Engineer: The target is a bacterial haloacid dehalogenase: MPTALLSDFSRVLLRPKDRKYTGGLNALHKRLLAELKGTYQILDYYELNDELLDFYKSLKAKYPVNLFTTDIIQNHPEIRARLKPVFDYIFAANDLGLSKKDPQAYIFIANKLHLDPHEIVYVDDQLTNVEAANKAGLTAFQYDNDNQEMIAKIKALLSPKP

The starting antibody Fv, numbered sequentially along each chain, is: VH: QVQLQQSGPELVRPGVSVKISCKGSGYTFSDYAIHWVKQSHAESLEWIGVIWPRKGKTNYNQKFKDKATMTVDISSSTAYLELARLTSEDSAIYYCARGMERRDSLDYWGQGTLVTVSS VL: DIVMTQTPKFLLVSAGDKVTITCKASQSVYDFLTWYQQKPGQSPKLLIYYTDSRYTGVPDRFTGSGYGTDFTFTISTVQAEDLAVYFCQQTLQEPFTFGGGTKVEIK

All structures and effects discussed here come from a structural model, so they are plausible predictions that no measurement has verified.

What happens with heavy-chain aspartate 104 to leucine, together with light-chain tyrosine 50 to arginine?

Analyst: The pair is predicted to destabilize the complex severely. Asp104 in CDR-H3 forms a salt bridge with target Lys112 and a hydrogen bond with His114. Tyr50 in CDR-L2 lies against target Tyr89 and hydrogen-bonds to the Ile90 backbone. The variant has no reliable pose, and neither swap can be blamed alone.

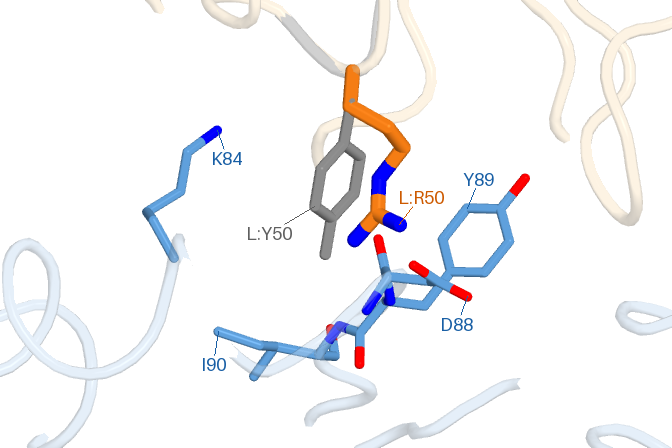
Light-chain tyrosine 50 to arginine, overlaid on the earlier pose near target Tyr89 and Ile90, with the old side chain gray, the new orange and the target blue. Here and below, any dashes link polar atoms that lie close in one sampled model; a bond that most other predictions lack is treated as absent in the text.

Engineer: What about light-chain aspartate 52 to leucine?

Analyst: It is predicted to bind much worse. This CDR-L2 aspartate pairs with target Arg80 and Lys84, which leucine cannot do. With the variant's placement uncertain, though, it is unclear whether losing the charge is the cause.

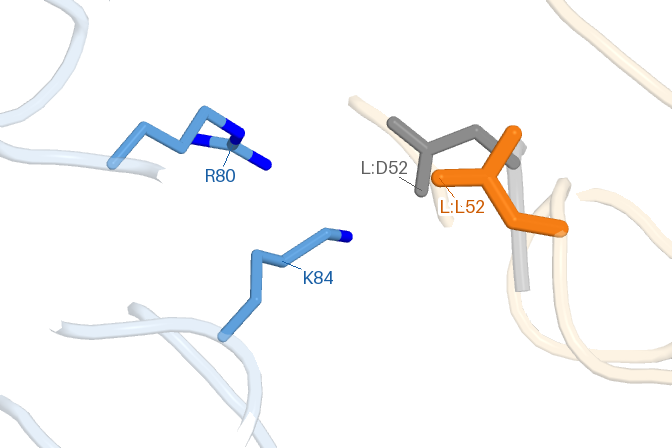
Light-chain aspartate 52 to leucine, beside target Arg80 and Lys84.

Engineer: And heavy-chain glutamate 101 to arginine with light-chain serine 53 to aspartate?

Analyst: This variant is expected to be a stronger binder and becomes the running best. Light-chain 53 trades a hydrogen bond to target Lys84 for a salt bridge, although light-chain Asp31 loses its bridge to target Arg80. Heavy-chain 101 has no lasting contact before or after. The new charge pair plausibly helps, but the swaps are not separated.

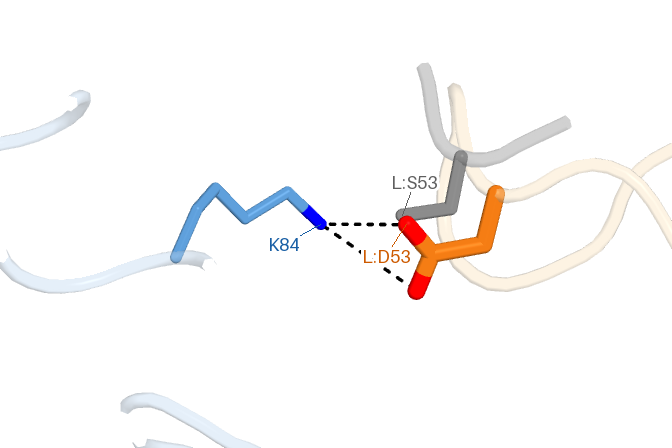
Light-chain serine 53 to aspartate, beside target Lys84.

Engineer: On that design, how do light-chain tyrosine 50 to lysine and leucine 92 to tryptophan fare?

Analyst: They are predicted to bind far worse. Tyr50 loses the ring that meets target Tyr89, and a bulky tryptophan enters CDR-L3 where the Leu92 backbone hydrogen-bonds to target Lys112. No dependable pose emerges to show which matters.

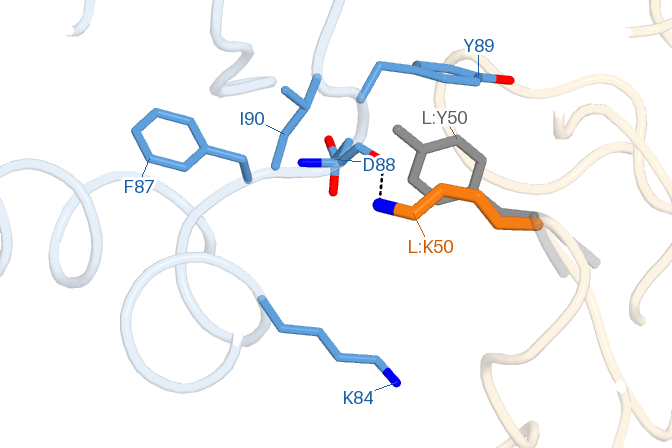
Light-chain tyrosine 50 to lysine, near target Lys84, Tyr89 and Ile90.

Engineer: Take heavy-chain arginine 102 to phenylalanine with light-chain aspartate 53 to threonine.

Analyst: The swaps are predicted to destabilize the complex. Phe102 keeps arginine's packing on target Leu113 and Leu115 and adds Pro64, but drops the hydrogen bond to the His114 backbone. Thr53 gives up the salt bridge to target Lys84. Light-chain Tyr50 and Tyr67 also lose hydrogen bonds, to target Ile90 and Asp95. The added packing apparently cannot offset these polar losses.

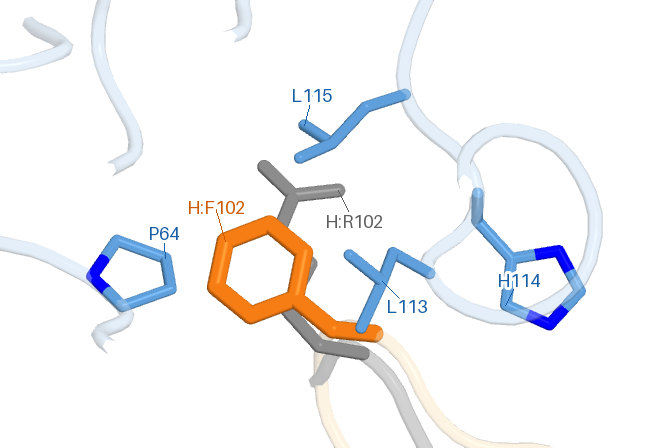
Heavy-chain arginine 102 to phenylalanine, among target Pro64, Leu113, His114 and Leu115.

Engineer: What do heavy-chain aspartate 31 to asparagine and light-chain tyrosine 30 to histidine do?

Analyst: They are predicted to stabilize the complex, giving a new running best. In CDR-L1, Tyr30 packs on target Asp95 and Leu96 and hydrogen-bonds to the Asp95 backbone. His30 instead nestles against Phe91, Ala92 and Leu96, bonding to the Ala92 backbone. The smaller ring may fit this strand better. Heavy-chain 31 makes no stable contact either way, though it could contribute indirectly.

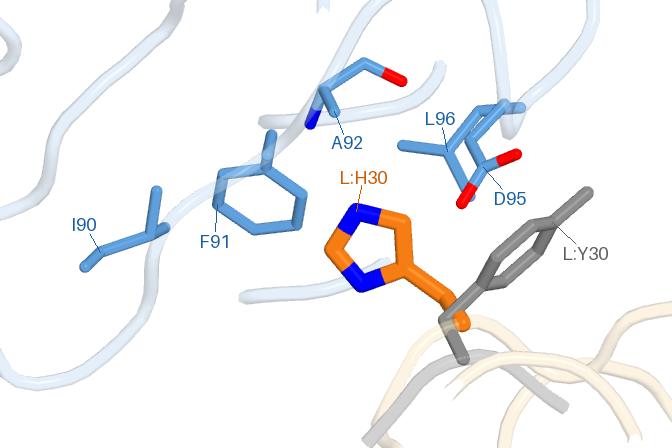
Light-chain tyrosine 30 to histidine, by target Phe91, Ala92, Asp95 and Leu96.

Engineer: Suppose we add light-chain phenylalanine 32 to serine and tyrosine 50 to phenylalanine.

Analyst: A weaker binder is expected. Phe32 covers target Tyr89, Phe91 and Lys112, whereas serine only grazes Tyr89. Phe50 still meets Tyr89 and gains contacts with target Asp88 and Lys84, but lacks a hydroxyl for the Ile90 backbone. CDR-H3 contacts shift too. Both the lost aromatic surface and the lost hydroxyl could matter.

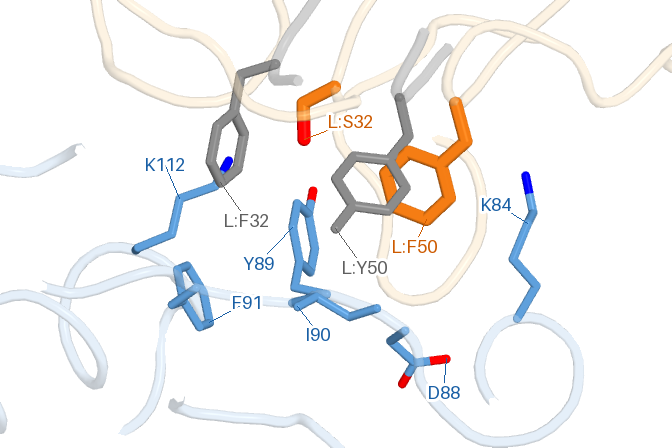
Light-chain tyrosine 50 to phenylalanine and phenylalanine 32 to serine, around target Tyr89, Ile90, Phe91 and Lys112.

Engineer: How about heavy-chain arginine 102 to threonine and arginine 103 to glycine?

Analyst: That is predicted to destabilize the complex greatly. Arg102 reaches target Leu115 and the His114 backbone, while Arg103 rests on Tyr89 and bonds to the Asp88 backbone. The replacements use their own backbones instead, Thr102 bonding to target Tyr89 and Gly103 to Lys112 and His114. Thr102 also meets Leu113, but these contacts seem a poor substitute for long side chains.

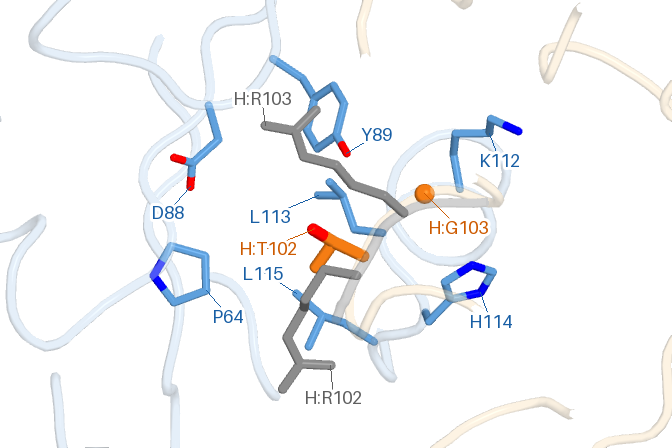
Heavy-chain arginine 102 to threonine and arginine 103 to glycine, near target Asp88, Tyr89 and Lys112 through Leu115.

Engineer: And light-chain phenylalanine 32 to methionine with leucine 92 to asparagine?

Analyst: The variant is expected to be a much weaker binder. The swaps remove Phe32's ring from target Tyr89 and Phe91, and Leu92's nonpolar side chain from target Leu96. Poorer hydrophobic packing is a reasonable guess, but the pose is too uncertain to confirm it.

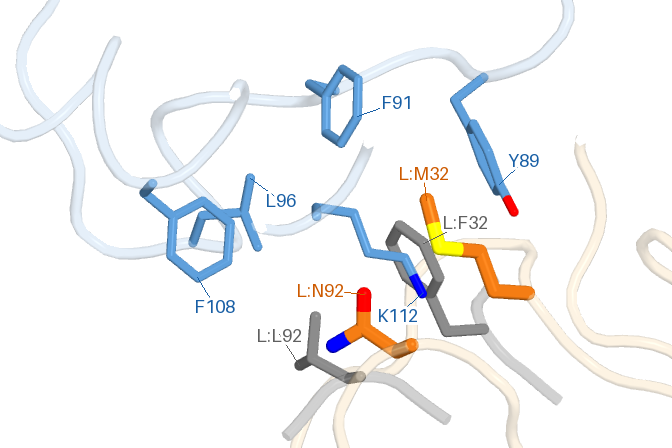
Light-chain phenylalanine 32 to methionine and leucine 92 to asparagine, near target Tyr89, Phe91, Leu96 and Lys112.

Engineer: What if heavy-chain aspartate 104 to leucine comes with light-chain aspartate 53 to asparagine?

Analyst: This is predicted to bind worse. Leu104 gives up target Lys112 and His114 for a backbone hydrogen bond to Tyr89. Asn53 only brushes target Lys84, where aspartate forms a salt bridge. Light-chain Asp31 regains its bridge to target Arg80, seemingly without making up the loss.

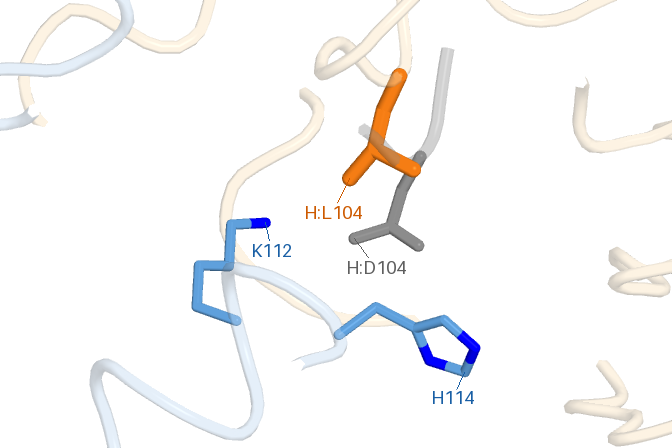
Heavy-chain aspartate 104 to leucine, beside target Lys112 and His114.

Engineer: Consider heavy-chain arginine 102 to threonine with arginine 103 to asparagine.

Analyst: The prediction is for far worse binding. Thr102 makes only glancing contacts. Asn103 hydrogen-bonds to target Tyr89 but loses arginine's packing there and its bond to the Asp88 backbone. Even with a new backbone bond from heavy-chain Arg101 to target His114, shortening both side chains again looks costly.

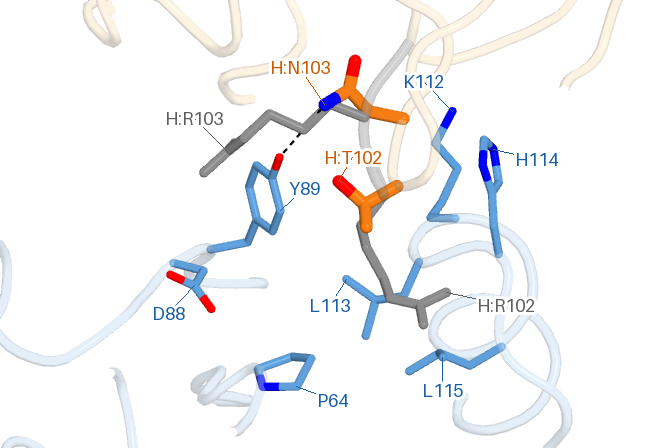
Heavy-chain arginine 102 to threonine and arginine 103 to asparagine, near target Asp88, Tyr89 and His114.

Engineer: What does light-chain aspartate 52 to arginine do alone?

Analyst: It is predicted to destabilize the complex. The salt bridges to target Arg80 and Lys84 give way to a positive charge close to Arg80, so repulsion is the likely cost.

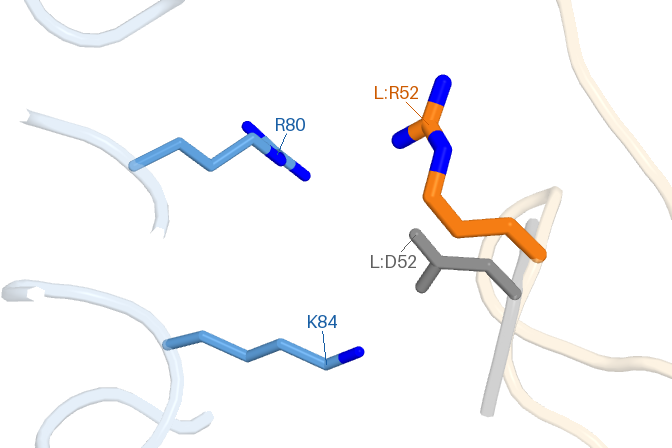
Light-chain aspartate 52 to arginine, beside target Arg80 and Lys84.

Engineer: And light-chain aspartate 52 to serine?

Analyst: Binding is predicted to stay about the same, and the running best keeps aspartate. Serine replaces the salt bridges with a hydrogen bond to target Lys84. The charge seems dispensable here, perhaps because light-chain Asp53 now sits next door.

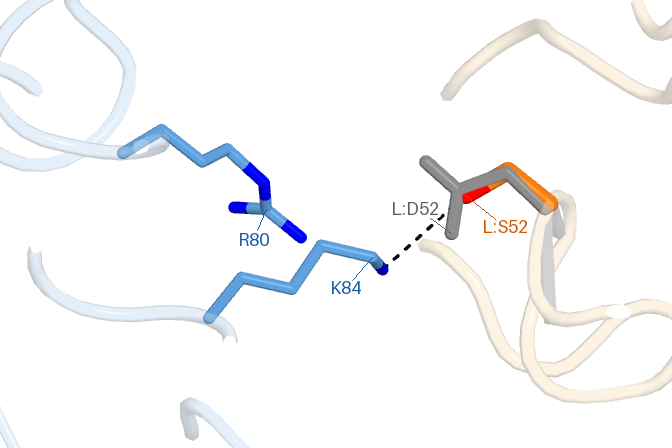
Light-chain aspartate 52 to serine, beside target Arg80 and Lys84.

Engineer: How do light-chain serine 28 to threonine and leucine 92 to phenylalanine compare?

Analyst: They are expected to make a weaker binder. Position 28 loses only a faint touch on target Asp95. Phe92 packs on target Phe108, abandoning leucine's contact with Leu96 and the backbone bond to Lys112. Light-chain His30 also loses hold of target Ala92, suggesting that the larger ring may disturb its neighbors.

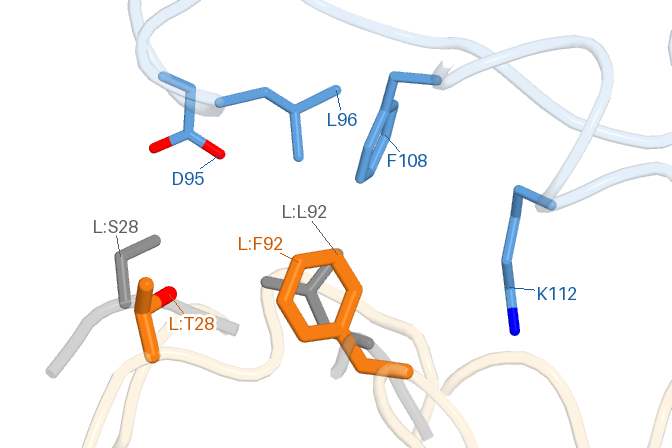
Light-chain leucine 92 to phenylalanine and serine 28 to threonine, near target Asp95, Leu96, Phe108 and Lys112.

Engineer: What about heavy-chain aspartate 104 to methionine by itself?

Analyst: It is predicted to bind much worse. Methionine rests against target His114 but supplies neither aspartate's hydrogen bond to it nor the salt bridge to Lys112. Heavy-chain Arg102 shifts from target His114 and Leu115 toward Pro64 and Asp88. As a lone swap, this is good evidence that the carboxylate matters.

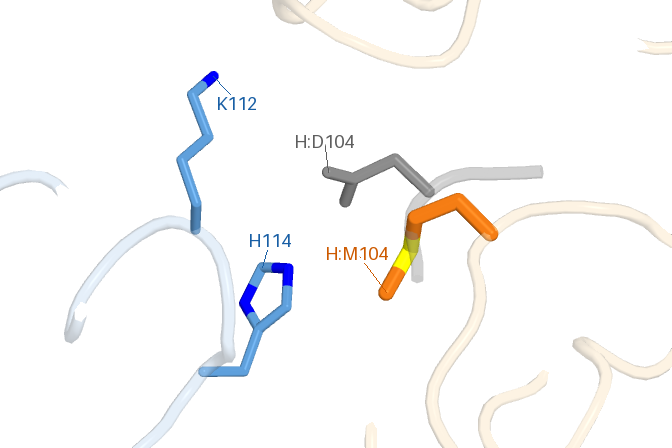
Heavy-chain aspartate 104 to methionine, beside target Lys112 and His114.

Engineer: And light-chain aspartate 52 to isoleucine with aspartate 53 to asparagine?

Analyst: The pair is predicted to leave stability essentially unchanged, so the running best stands. Ile52 packs on target Lys84, Asn53 has no lasting contact, and the salt bridges from both positions vanish. Neither charge appears essential in this design. The contacts do not explain why isoleucine is tolerated here while leucine fares so badly in the starting design.

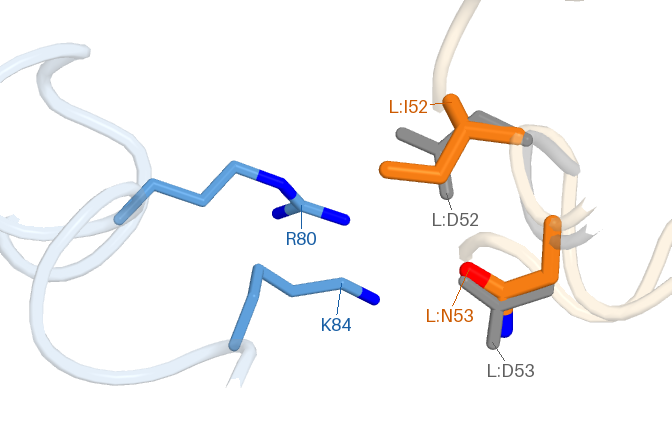
Light-chain aspartate 52 to isoleucine and aspartate 53 to asparagine, near target Arg80 and Lys84.

Engineer: What happens with heavy-chain arginine 103 to tyrosine?

Analyst: This swap is predicted to bind better and joins the running best. Tyrosine keeps the hydrogen bond to the target's Asp88 backbone and the packing on Tyr89, and adds packing on Asp88. Heavy-chain Arg102 leaves target His114 and Leu115 for Asp88 and the Lys60 and Tyr63 backbones, while light-chain Leu92 loses its bond to target Lys112. A broad ring with a polar tip probably suits this spot by offering both surface and a hydrogen bond.

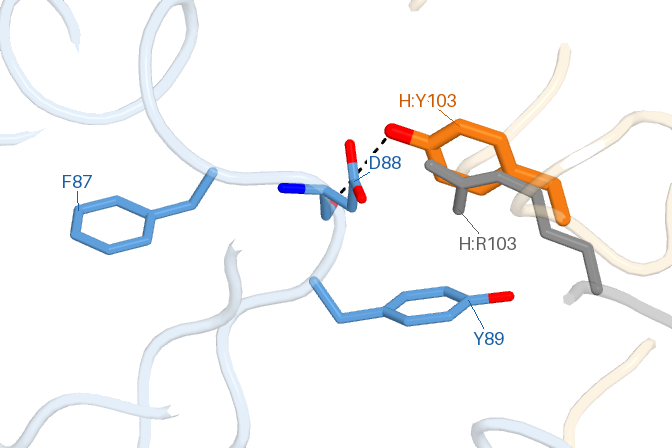
Heavy-chain arginine 103 to tyrosine, by target Phe87, Asp88 and Tyr89.

Engineer: Which design is best overall?

Analyst: That last variant, which has a confidently modelled interface and is expected to be a much stronger binder than the start. It carries heavy-chain Asn31, Arg101 and Tyr103, with light-chain His30 and Asp53: VH: QVQLQQSGPELVRPGVSVKISCKGSGYTFSNYAIHWVKQSHAESLEWIGVIWPRKGKTNYNQKFKDKATMTVDISSSTAYLELARLTSEDSAIYYCARGMRRYDSLDYWGQGTLVTVSS VL: DIVMTQTPKFLLVSAGDKVTITCKASQSVHDFLTWYQQKPGQSPKLLIYYTDDRYTGVPDRFTGSGYGTDFTFTISTVQAEDLAVYFCQQTLQEPFTFGGGTKVEIK

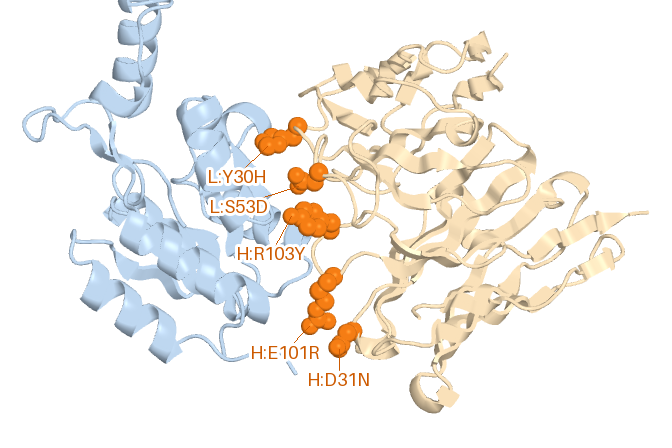
The whole final complex, with the target pale blue, the binder pale orange and side chains that differ from the start as orange spheres.

Engineer: So what does this target want from a binder?

Analyst: The predictions favor rings along the target's Asp88 to Ala92 stretch: heavy-chain Tyr103 and light-chain His30, Phe32 and Tyr50. All but Phe32 also hydrogen-bond to the target backbone. They favor an aspartate at heavy-chain 104, facing target Lys112 and His114, and a long, polar arginine at heavy-chain 102, which ends up paired with target Asp88. Leucine is preferred at light-chain 92, although its alternatives only appear alongside other swaps.

Near target Arg80 and Lys84, acidic residues at light-chain 52 and 53 fit well, and some neutral replacements are tolerated. The predictions argue against arginine or leucine at light-chain 52, nonpolar residues at heavy-chain 104, shortening heavy-chain 102 and 103 together, and combinations that strip the rings from light-chain 32 or 50.